The target here is a PIN domain-containing protein, from a family whose members often cut RNA. Its sequence, which may be one domain of the full protein, is: MSQESPLSGGKEVIVDANIFIAIGDPSNTKFVQFRSAVQTAGVVLKLPRRVIGEVGGRDTYRVQTALDEGWAEIIDAPDPTDGDAVAASDIARRTIANMTDKPEHEVEKTDTILAGLAIQYVRDRSTSGVIVLTDDKPAKEGIQNAVTAQGYTGTIEVYGLADIIGDEPGGSMRLI

The binder is a 63-residue minibinder built from three helices joined by short loops. The starting design is: QSRESRRNRYNYLIKIARKMSESYELDVVLDFLEDIKERFPNYAIFIEEFMESLERKYKEEQQ

Predicted structure:
């Protein structure tokens, strides 16, 4: 494969738990393809500790496999005193609430921290940028709105599983 | 009452909690953080992560 993927650009990659739910068990074709894409890009996925708790139950095995094989690692949640991360969380929560017709207090709280975490990563590390992987459409919009409002468009990008392995059974990387 | 005003109030209180954590007993700091969590439920995940971080640090330093 000579196709480029979003993962090949040298950005740090923060991943939401729903990606691990979507790829299935290690024998699943999507899991194999996703692992291959991550390993080929030379990326170690960053898994927020709080997000891991959401995988739970029988799905924990998928995350543990990625940790044991070394293509994922656990990271801490945003610094709770970081005003920019908290502000990004507010924007994401407001966006998600509007898209899902829920009051803000009903928005899943772990969905709201990924934008802030990405901002801290760009600020605190010498990186070309950050990719956030999530398959939750409201979360994608919430993170994108927060990223745009804080001035990180292009530096922080949001993708789903299909952007990495394609839309069809067997998946494929997208061409530009 | 504005969103920005509530966020500024949270930011103020959470910085007090961080400063308290440098010298106060863990239980005192955790009780204060629980009070903040009740008052600011939208930021509960940040507060819970802070509490868990403090508990981990305490366990590492206890002996």
């Amino acid at each position: 494969m000579s196709q480029e993927s979003p993962l090949s650009g040298g950005k740090e990659v923060i991943v939401d738990a729903n990606i691990f739910i979507a790829i299935g068990d290690p024998s699943n074709t999507k899991f194999v393809q996703f692992r291959s894409a991550v390993q080929t890009a030379g990326v170690v996925l960053k898994l927020p500790r709080r997000v891991i708790g959401e995988v739970g139950g029988r799905d924990t095995y998928r995350v543990q496999t990625a940790l044991d094989e070394g293509w994922a690692e656990i990271i801490d949640a945003p610094d709770p005193t970081d005003g920019d991360a908290v502000a990004a969380s507010d924007i994401a929560r407001r966006t998600i609430a509007n898209m899902t017709d829920k009051p803000e207090h009903e928005v899943e709280k772990t969905d709201t921290i990924l934008a802030g975490l990405a901002i801290q990563y760009v600020r605190d590390r010498s990186t070309s940028g950050v990719i956030v992987l999530t398959d939750d459409k409201p979360a994608k919009e919430g993170i994108q709105n927060a990223v745009t409002a804080q001035g990180y468009t292009g530096t922080i990008e949001v993708y789903g599983l299909a952007d990495i392995i394609g839309d069809e059974p067997g998946g494929s990387m997208r061409l530009i | 009452q504005s969103r920005e005003s509530r966020r500024n109030r949270y930011n103020y209180l959470i910085k007090i909690a961080r400063k308290m954590s440098e010298s106060y007993e863990l239980d005192v700091v955790l009780d204060f953080l629980e009070d903040i969590k009740e008052r600011f439920p939208n930021y509960a995940i940040f507060i819970e992560e802070f509490m868990e971080s403090l508990e981990r640090k305490y366990k590492e330093e206890q002996q």

Where does this design sit? The structure model gives no confident answer: it folds the chain but does not settle on one place for it on the target, so we cannot yet say which residues touch what. Everything below, structures and outcomes alike, is computed, with each change judged by how confident a prediction model is in the interface and not by a laboratory measurement. Whether any of these designs really binds is unknown. Each variant is built on the current lead and replaces it only if its predicted binding is stronger. Most variants combine several substitutions, so think about what each could do before reading on.

The first variant makes three substitutions: R to E at position 3 in helix 1, D to A at position 31 in helix 2, and E to D at position 49 in helix 3. With no trusted pose, none of the old residues has a known partner. Predicted binding is weaker, and the starting design remains the current lead. The new residues have no reliable contacts either, so the structure offers no reason.

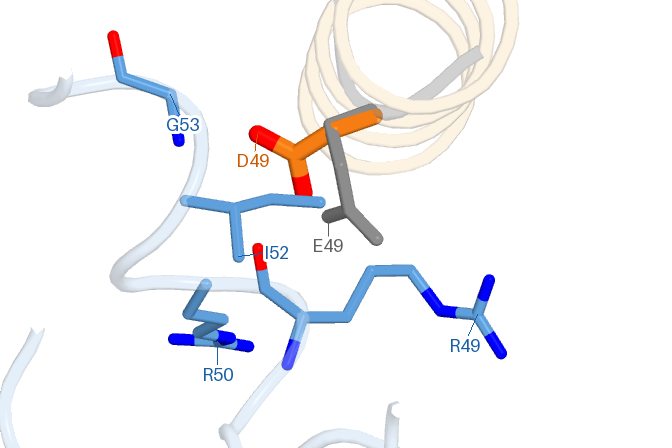
Close-up of E to D at position 49, with the old binder laid onto the new pose; the old side chain is gray, the new one orange, and the target's R49, R50, I52 and G53 are blue. Throughout, dashed lines are the polar contacts of just the one model drawn; some don't hold up in repeat predictions, and the text doesn't count them.

Next, again from the starting design, come N to L at position 42, in the loop before helix 3, I to V at position 45, and E to D at position 49, both in helix 3. The old residues again have no known partners. Predicted binding is far stronger, and this variant becomes the current lead. The binder now has a confident place. L42 lies against the target's R93 and H105, and its backbone hydrogen-bonds to R93. V45 packs against R50, K109 and I113 of the target, while D49 forms a salt bridge with R50. A likely factor is that leucine offers an apolar surface where asparagine is polar, but the three changes arrive together and share the credit.

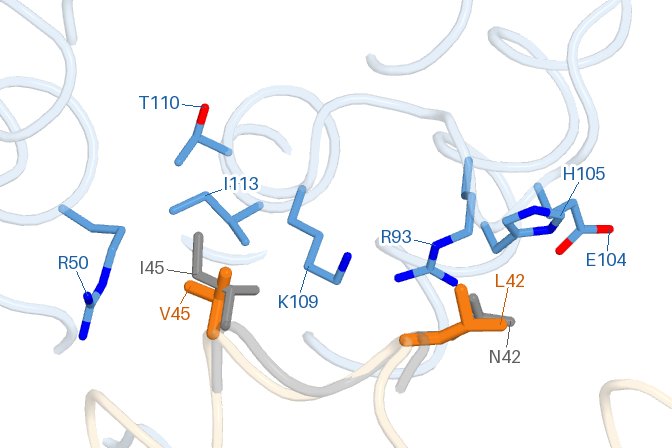
Close-up of I to V at position 45 and N to L at position 42, with the target's R50, R93, E104, H105, K109, T110 and I113.

Now consider I to V at position 14 and R to K at position 18, both in helix 1, with E to I at position 48 in helix 3. In the current lead, I14 packs against the target's T81, R18 packs there too and hydrogen-bonds to it, and E48 forms a salt bridge with R50. Predicted binding is weaker, so the lead stands. V14 still reaches T81 and adds P80; K18 gains a salt bridge with the target's D79 but loses the hydrogen bond. I48 makes only slight contact with R50. The likeliest cost is the missing negative charge beside that arginine, though no single change is isolated.

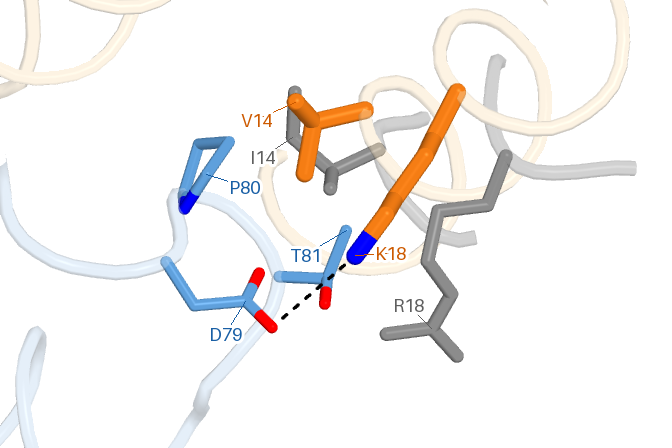
Close-up of R to K at position 18 and I to V at position 14, with the target's D79, P80 and T81.

The following variant stays in helix 3: E to D at position 48, D to A at position 49, and E to V at position 52. All three old residues form salt bridges with the target's R50. Predicted binding is far weaker, the confident pose disappears, and the lead is unchanged. Two of the three substitutions remove a negative charge near R50, and the third shortens an acid, which probably leaves that arginine poorly paired.

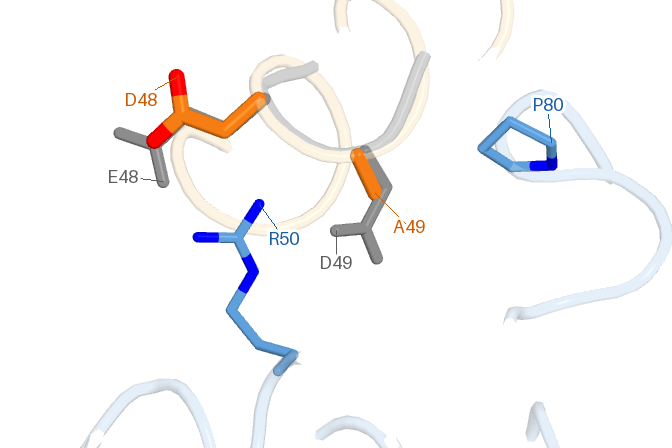
Close-up of D to A at position 49 and E to D at position 48, with the variant laid onto the earlier design's pose and the target's R50 and P80 drawn.

Two substitutions come next: R to N at position 3 and F to G at position 46. R3 forms a salt bridge with the target's E104 while sitting close to the like-charged R94. F46, in helix 3, packs against A85, V86, S89 and I113 of the target. Predicted binding drops sharply, with no confident pose left, and the lead is kept. Glycine has no side chain to fill the space of a phenylalanine, a plausible cause, although the loss of charge at position 3 may contribute.

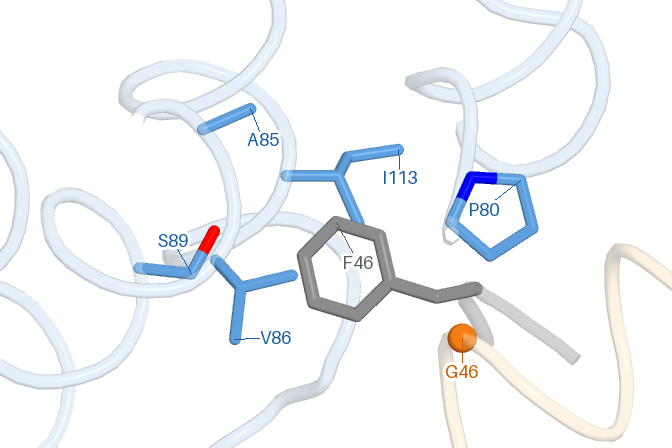
Close-up of F to G at position 46, with the target's P80, A85, V86, S89 and I113.

What if the charges go but the sizes stay similar? This variant has E to Q at position 48, D to N at position 49, and F to Y at position 50. The two acids pair with the target's R50, and F50 packs against P80 and T81. The result is far weaker predicted binding and no reliable pose, so the lead holds. Glutamine and asparagine are close in size to the acids they replace but carry no charge, which suggests that charge matters here. The part played by Y50 cannot be separated.

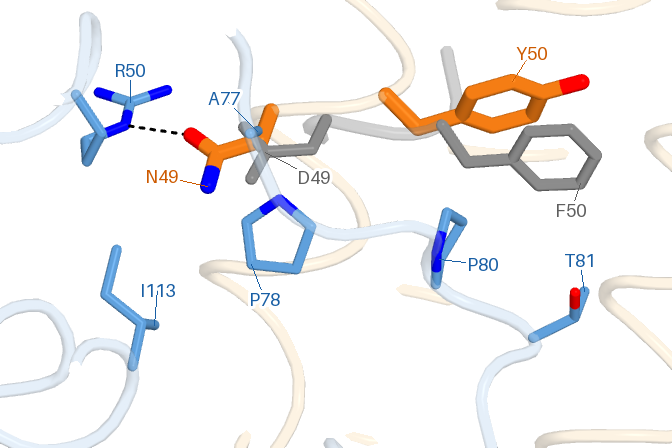
Close-up of D to N at position 49 and F to Y at position 50, with the target's R50, A77, P78, P80, T81 and I113.

Then L to Y at position 42, V to A at position 45, and D to F at position 49. L42 rests on the target's R93 and H105, V45 touches R50, K109 and I113, and D49 pairs with R50. The model loses the pose, predicted binding is far weaker, and the lead remains. Phenylalanine cannot replace the acid's charge beside R50, which probably hurts, but the other two changes may matter as much.

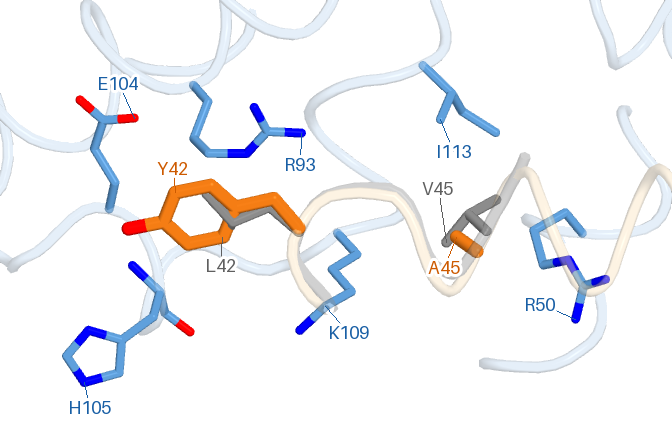
Close-up of L to Y at position 42 and V to A at position 45, with the variant laid onto the earlier design's pose and the target's R50, R93, E104, H105, K109 and I113 drawn.

Tyrosine returns at position 42 in the next variant, alongside Y to V at position 43 and E to W at position 48. L42 has the contacts just described. Y43, its neighbor in the loop, packs against the target's V86 and D90 and hydrogen-bonds to D90, and E48 pairs with R50. Again predicted binding is far weaker, the pose is lost, and the lead stays. Valine's side chain cannot form the hydrogen bond to D90, one likely cost among several.

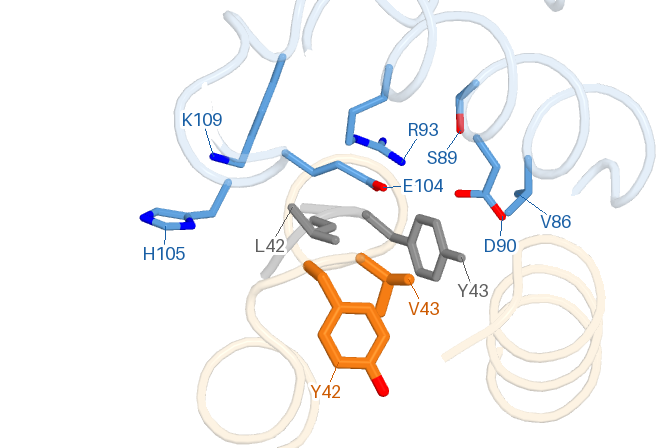
Close-up of L to Y at position 42 and Y to V at position 43, with the variant laid onto the earlier design's pose and the target's V86, S89, D90, R93, E104, H105 and K109 drawn.

Consider N to L at position 11 in helix 1 together with Y to H at position 43. N11 only grazes the target's G83 and V86, while Y43 has the contacts given above. Predicted binding is stronger, and this variant becomes the current lead. L11 now packs against T81 and G83 of the target. H43 keeps the hydrogen bond to D90 but gives up the packing. The larger apolar contact at position 11 is a reasonable explanation, though the pair was not tested apart.

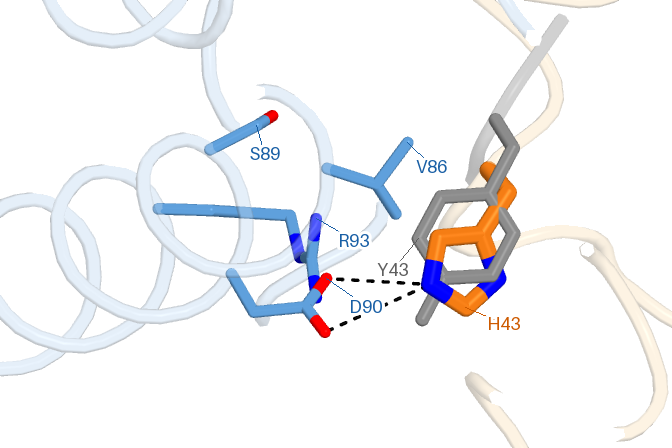
Close-up of Y to H at position 43, with the target's V86, S89, D90 and R93.

From this lead, take K to R at position 15 in helix 1 and F to H at position 46. K15 packs against the target's T81, and F46 against P78, P80, V86, S89 and I113. Predicted binding is weaker, and the lead does not change. R15 still packs on T81 and adds a hydrogen bond to its backbone; H46 keeps only P80 and V86. Elsewhere, the binder's R56 gains a salt bridge with the target's D76. With gains and losses mixed, the contacts do not settle the cause.

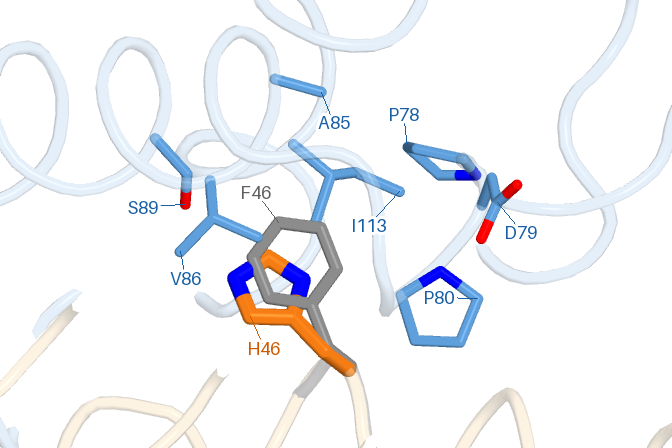
Close-up of F to H at position 46, with the target's P78, D79, P80, A85, V86, S89 and I113.

The same histidine now comes with different partners: S to E at position 5 in helix 1, K to A at position 37 in helix 2, and F to H at position 46. S5 and K37 have no steady contact with the target, and F46 packs as before. Predicted binding is essentially unchanged, so the lead is retained. E5 and A37 also stay clear of the target, H46 again keeps P80 and V86, and R56 again pairs with D76. Histidine, smaller and more polar than phenylalanine, seems tolerable here.

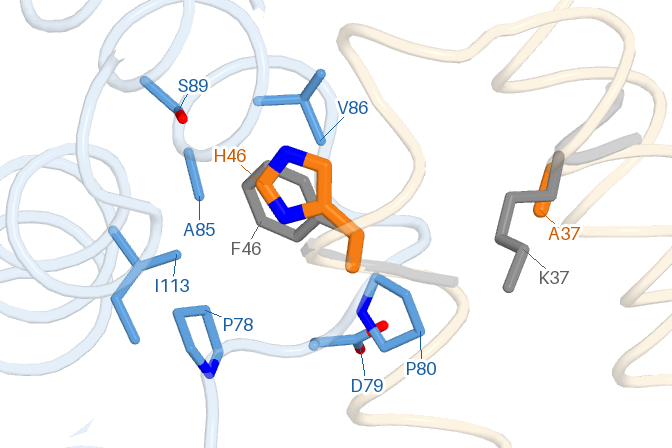
Close-up of F to H at position 46 and K to A at position 37, with the target's P78, D79, P80, A85, V86, S89 and I113.

Another variant combines S to A at position 2, near the start of the chain, K to R at position 15, and S to K at position 53 in helix 3. Neither serine has a steady partner, and K15 packs on the target's T81. Predicted binding is far weaker, and the lead survives. Yet R15 gains its hydrogen bond to the T81 backbone, K53 packs against D76, and the binder's E52 and R56 form salt bridges with the target's R50 and D76. These contacts do not explain the fall, a reminder that a longer list of contacts is no guarantee.

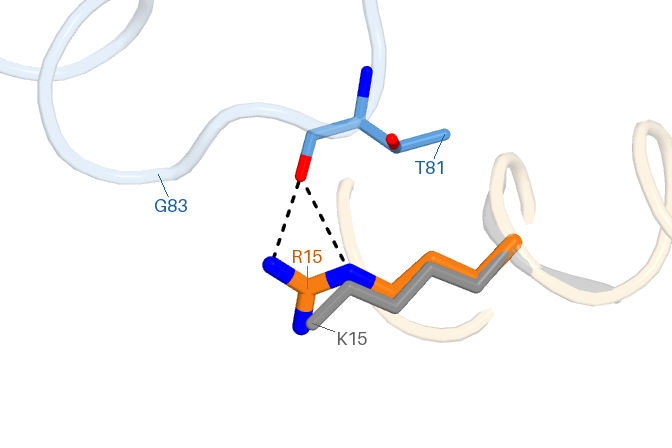
Close-up of K to R at position 15, with the target's T81 and G83.

Now R to E at position 3 joins K to R at position 15 and F to H at position 46. R3 pairs with the target's E104 but lies near R93 and R94; K15 and F46 have their familiar contacts. Predicted binding is about the same, and the lead stays. E3 forms a salt bridge with R94, though it sits near the acidic D90 and E104. R15 and H46 behave as before. Only position 3 separates this variant from the weaker one that paired R15 with H46, so the comparison hints that glutamate helps there, perhaps by pairing with R94.

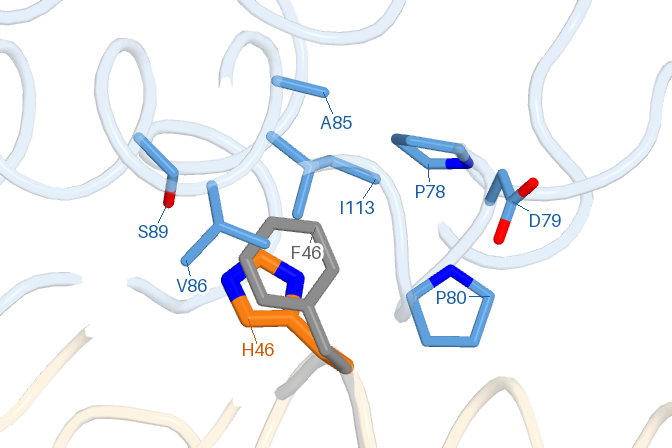
Close-up of F to H at position 46, with the target's P78, D79, P80, A85, V86, S89 and I113.

The next set is R to E at position 7 in helix 1, L to I at position 42, and E to D at position 48. R7 forms a salt bridge with the target's D90 and packs on V86 and A87. L42 rests on R93, E104 and H105, and E48 pairs with R50 and K109. Predicted binding is far weaker, no confident pose remains, and the lead is unchanged. Reversing the charge at position 7 would set acid against acid at D90, a likely problem, but the other changes share the blame.

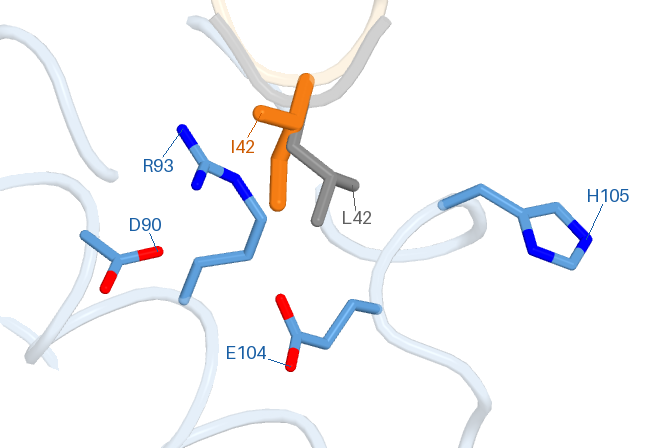
Close-up of L to I at position 42, with the target's D90, R93, E104 and H105.

Finally for position 3 and histidine together, K15 is left alone: R to E at position 3, D to K at position 35 in helix 2, and F to H at position 46. R3 and F46 have the contacts already described, and D35 has no steady partner on the target. Predicted binding is stronger, and this variant becomes the current lead. E3 pairs with R94, H46 stays on P80 and V86, and R56 pairs with D76. K35 touches nothing steadily, so its share is unclear; the new pairing at position 3 is a plausible contributor.

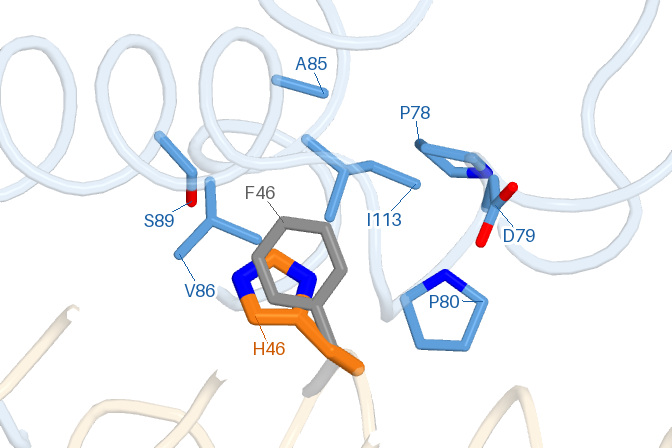
Close-up of F to H at position 46, with the target's P78, D79, P80, A85, V86, S89 and I113.

Starting from that lead, take E to L at position 3 and D to E at position 49. E3 pairs with the target's R94, and D49 pairs with R50 while packing on A77. Predicted binding is far weaker, and the lead is kept. L3 still packs on D90 and R94 but cannot form a salt bridge. E49 packs on R50 without the salt bridge, although the binder's E52 now supplies one. Losing the charge at position 3 probably matters, but the two changes are not separated.

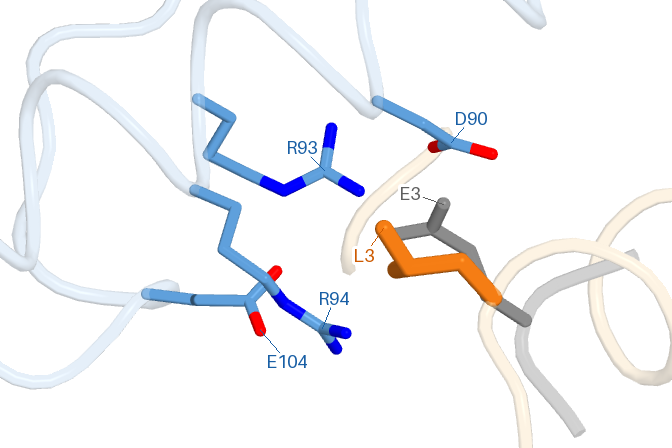
Close-up of E to L at position 3, with the target's D90, R93, R94 and E104.

The best design overall is therefore the one carrying E3, L11, K35, L42, H43, V45, H46 and D49, with predicted binding far stronger than that of the starting design: QSEESRRNRYLYLIKIARKMSESYELDVVLDFLEKIKERFPLHAVHIEDFMESLERKYKEEQQ

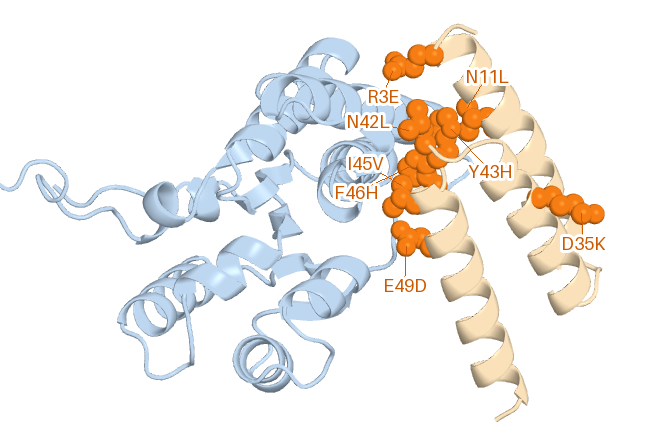
The whole final complex, with the target in pale blue, the binder in pale orange, and the side chains that differ from the start shown as orange spheres.

What does this target want from a binder? The predictions favor acids in helix 3 facing the target's R50: glutamate at 48 and aspartate at 49. Every replacement tried at either position in the placed binder came with weaker predicted binding, though always alongside other changes. In helix 1, they favor arginine at 7, beside D90, and glutamate at 3, where R94 can pair with it. The evidence for glutamate is modest, and it depends on the binder being placed as it is here.

Between these charged points, the predictions favor apolar side chains: leucine at 11 against T81 and G83, leucine at 42 by R93 and H105, and valine at 45 by K109 and I113. Tyrosine and isoleucine at 42 appeared only in variants that lost the pose. Position 43 seems to suit a side chain that can hydrogen-bond to D90. Position 46 accepts histidine as well as phenylalanine, while glycine there accompanied a collapse. Lysine at 15 looks worth keeping, since arginine there was never part of a gain, even with its extra hydrogen bond.

The things to avoid, then, are uncharged residues opposite R50, an acid at position 7 facing D90, and trust in contacts alone. Because most changes were tested in groups, these are leads to test one at a time, not settled rules.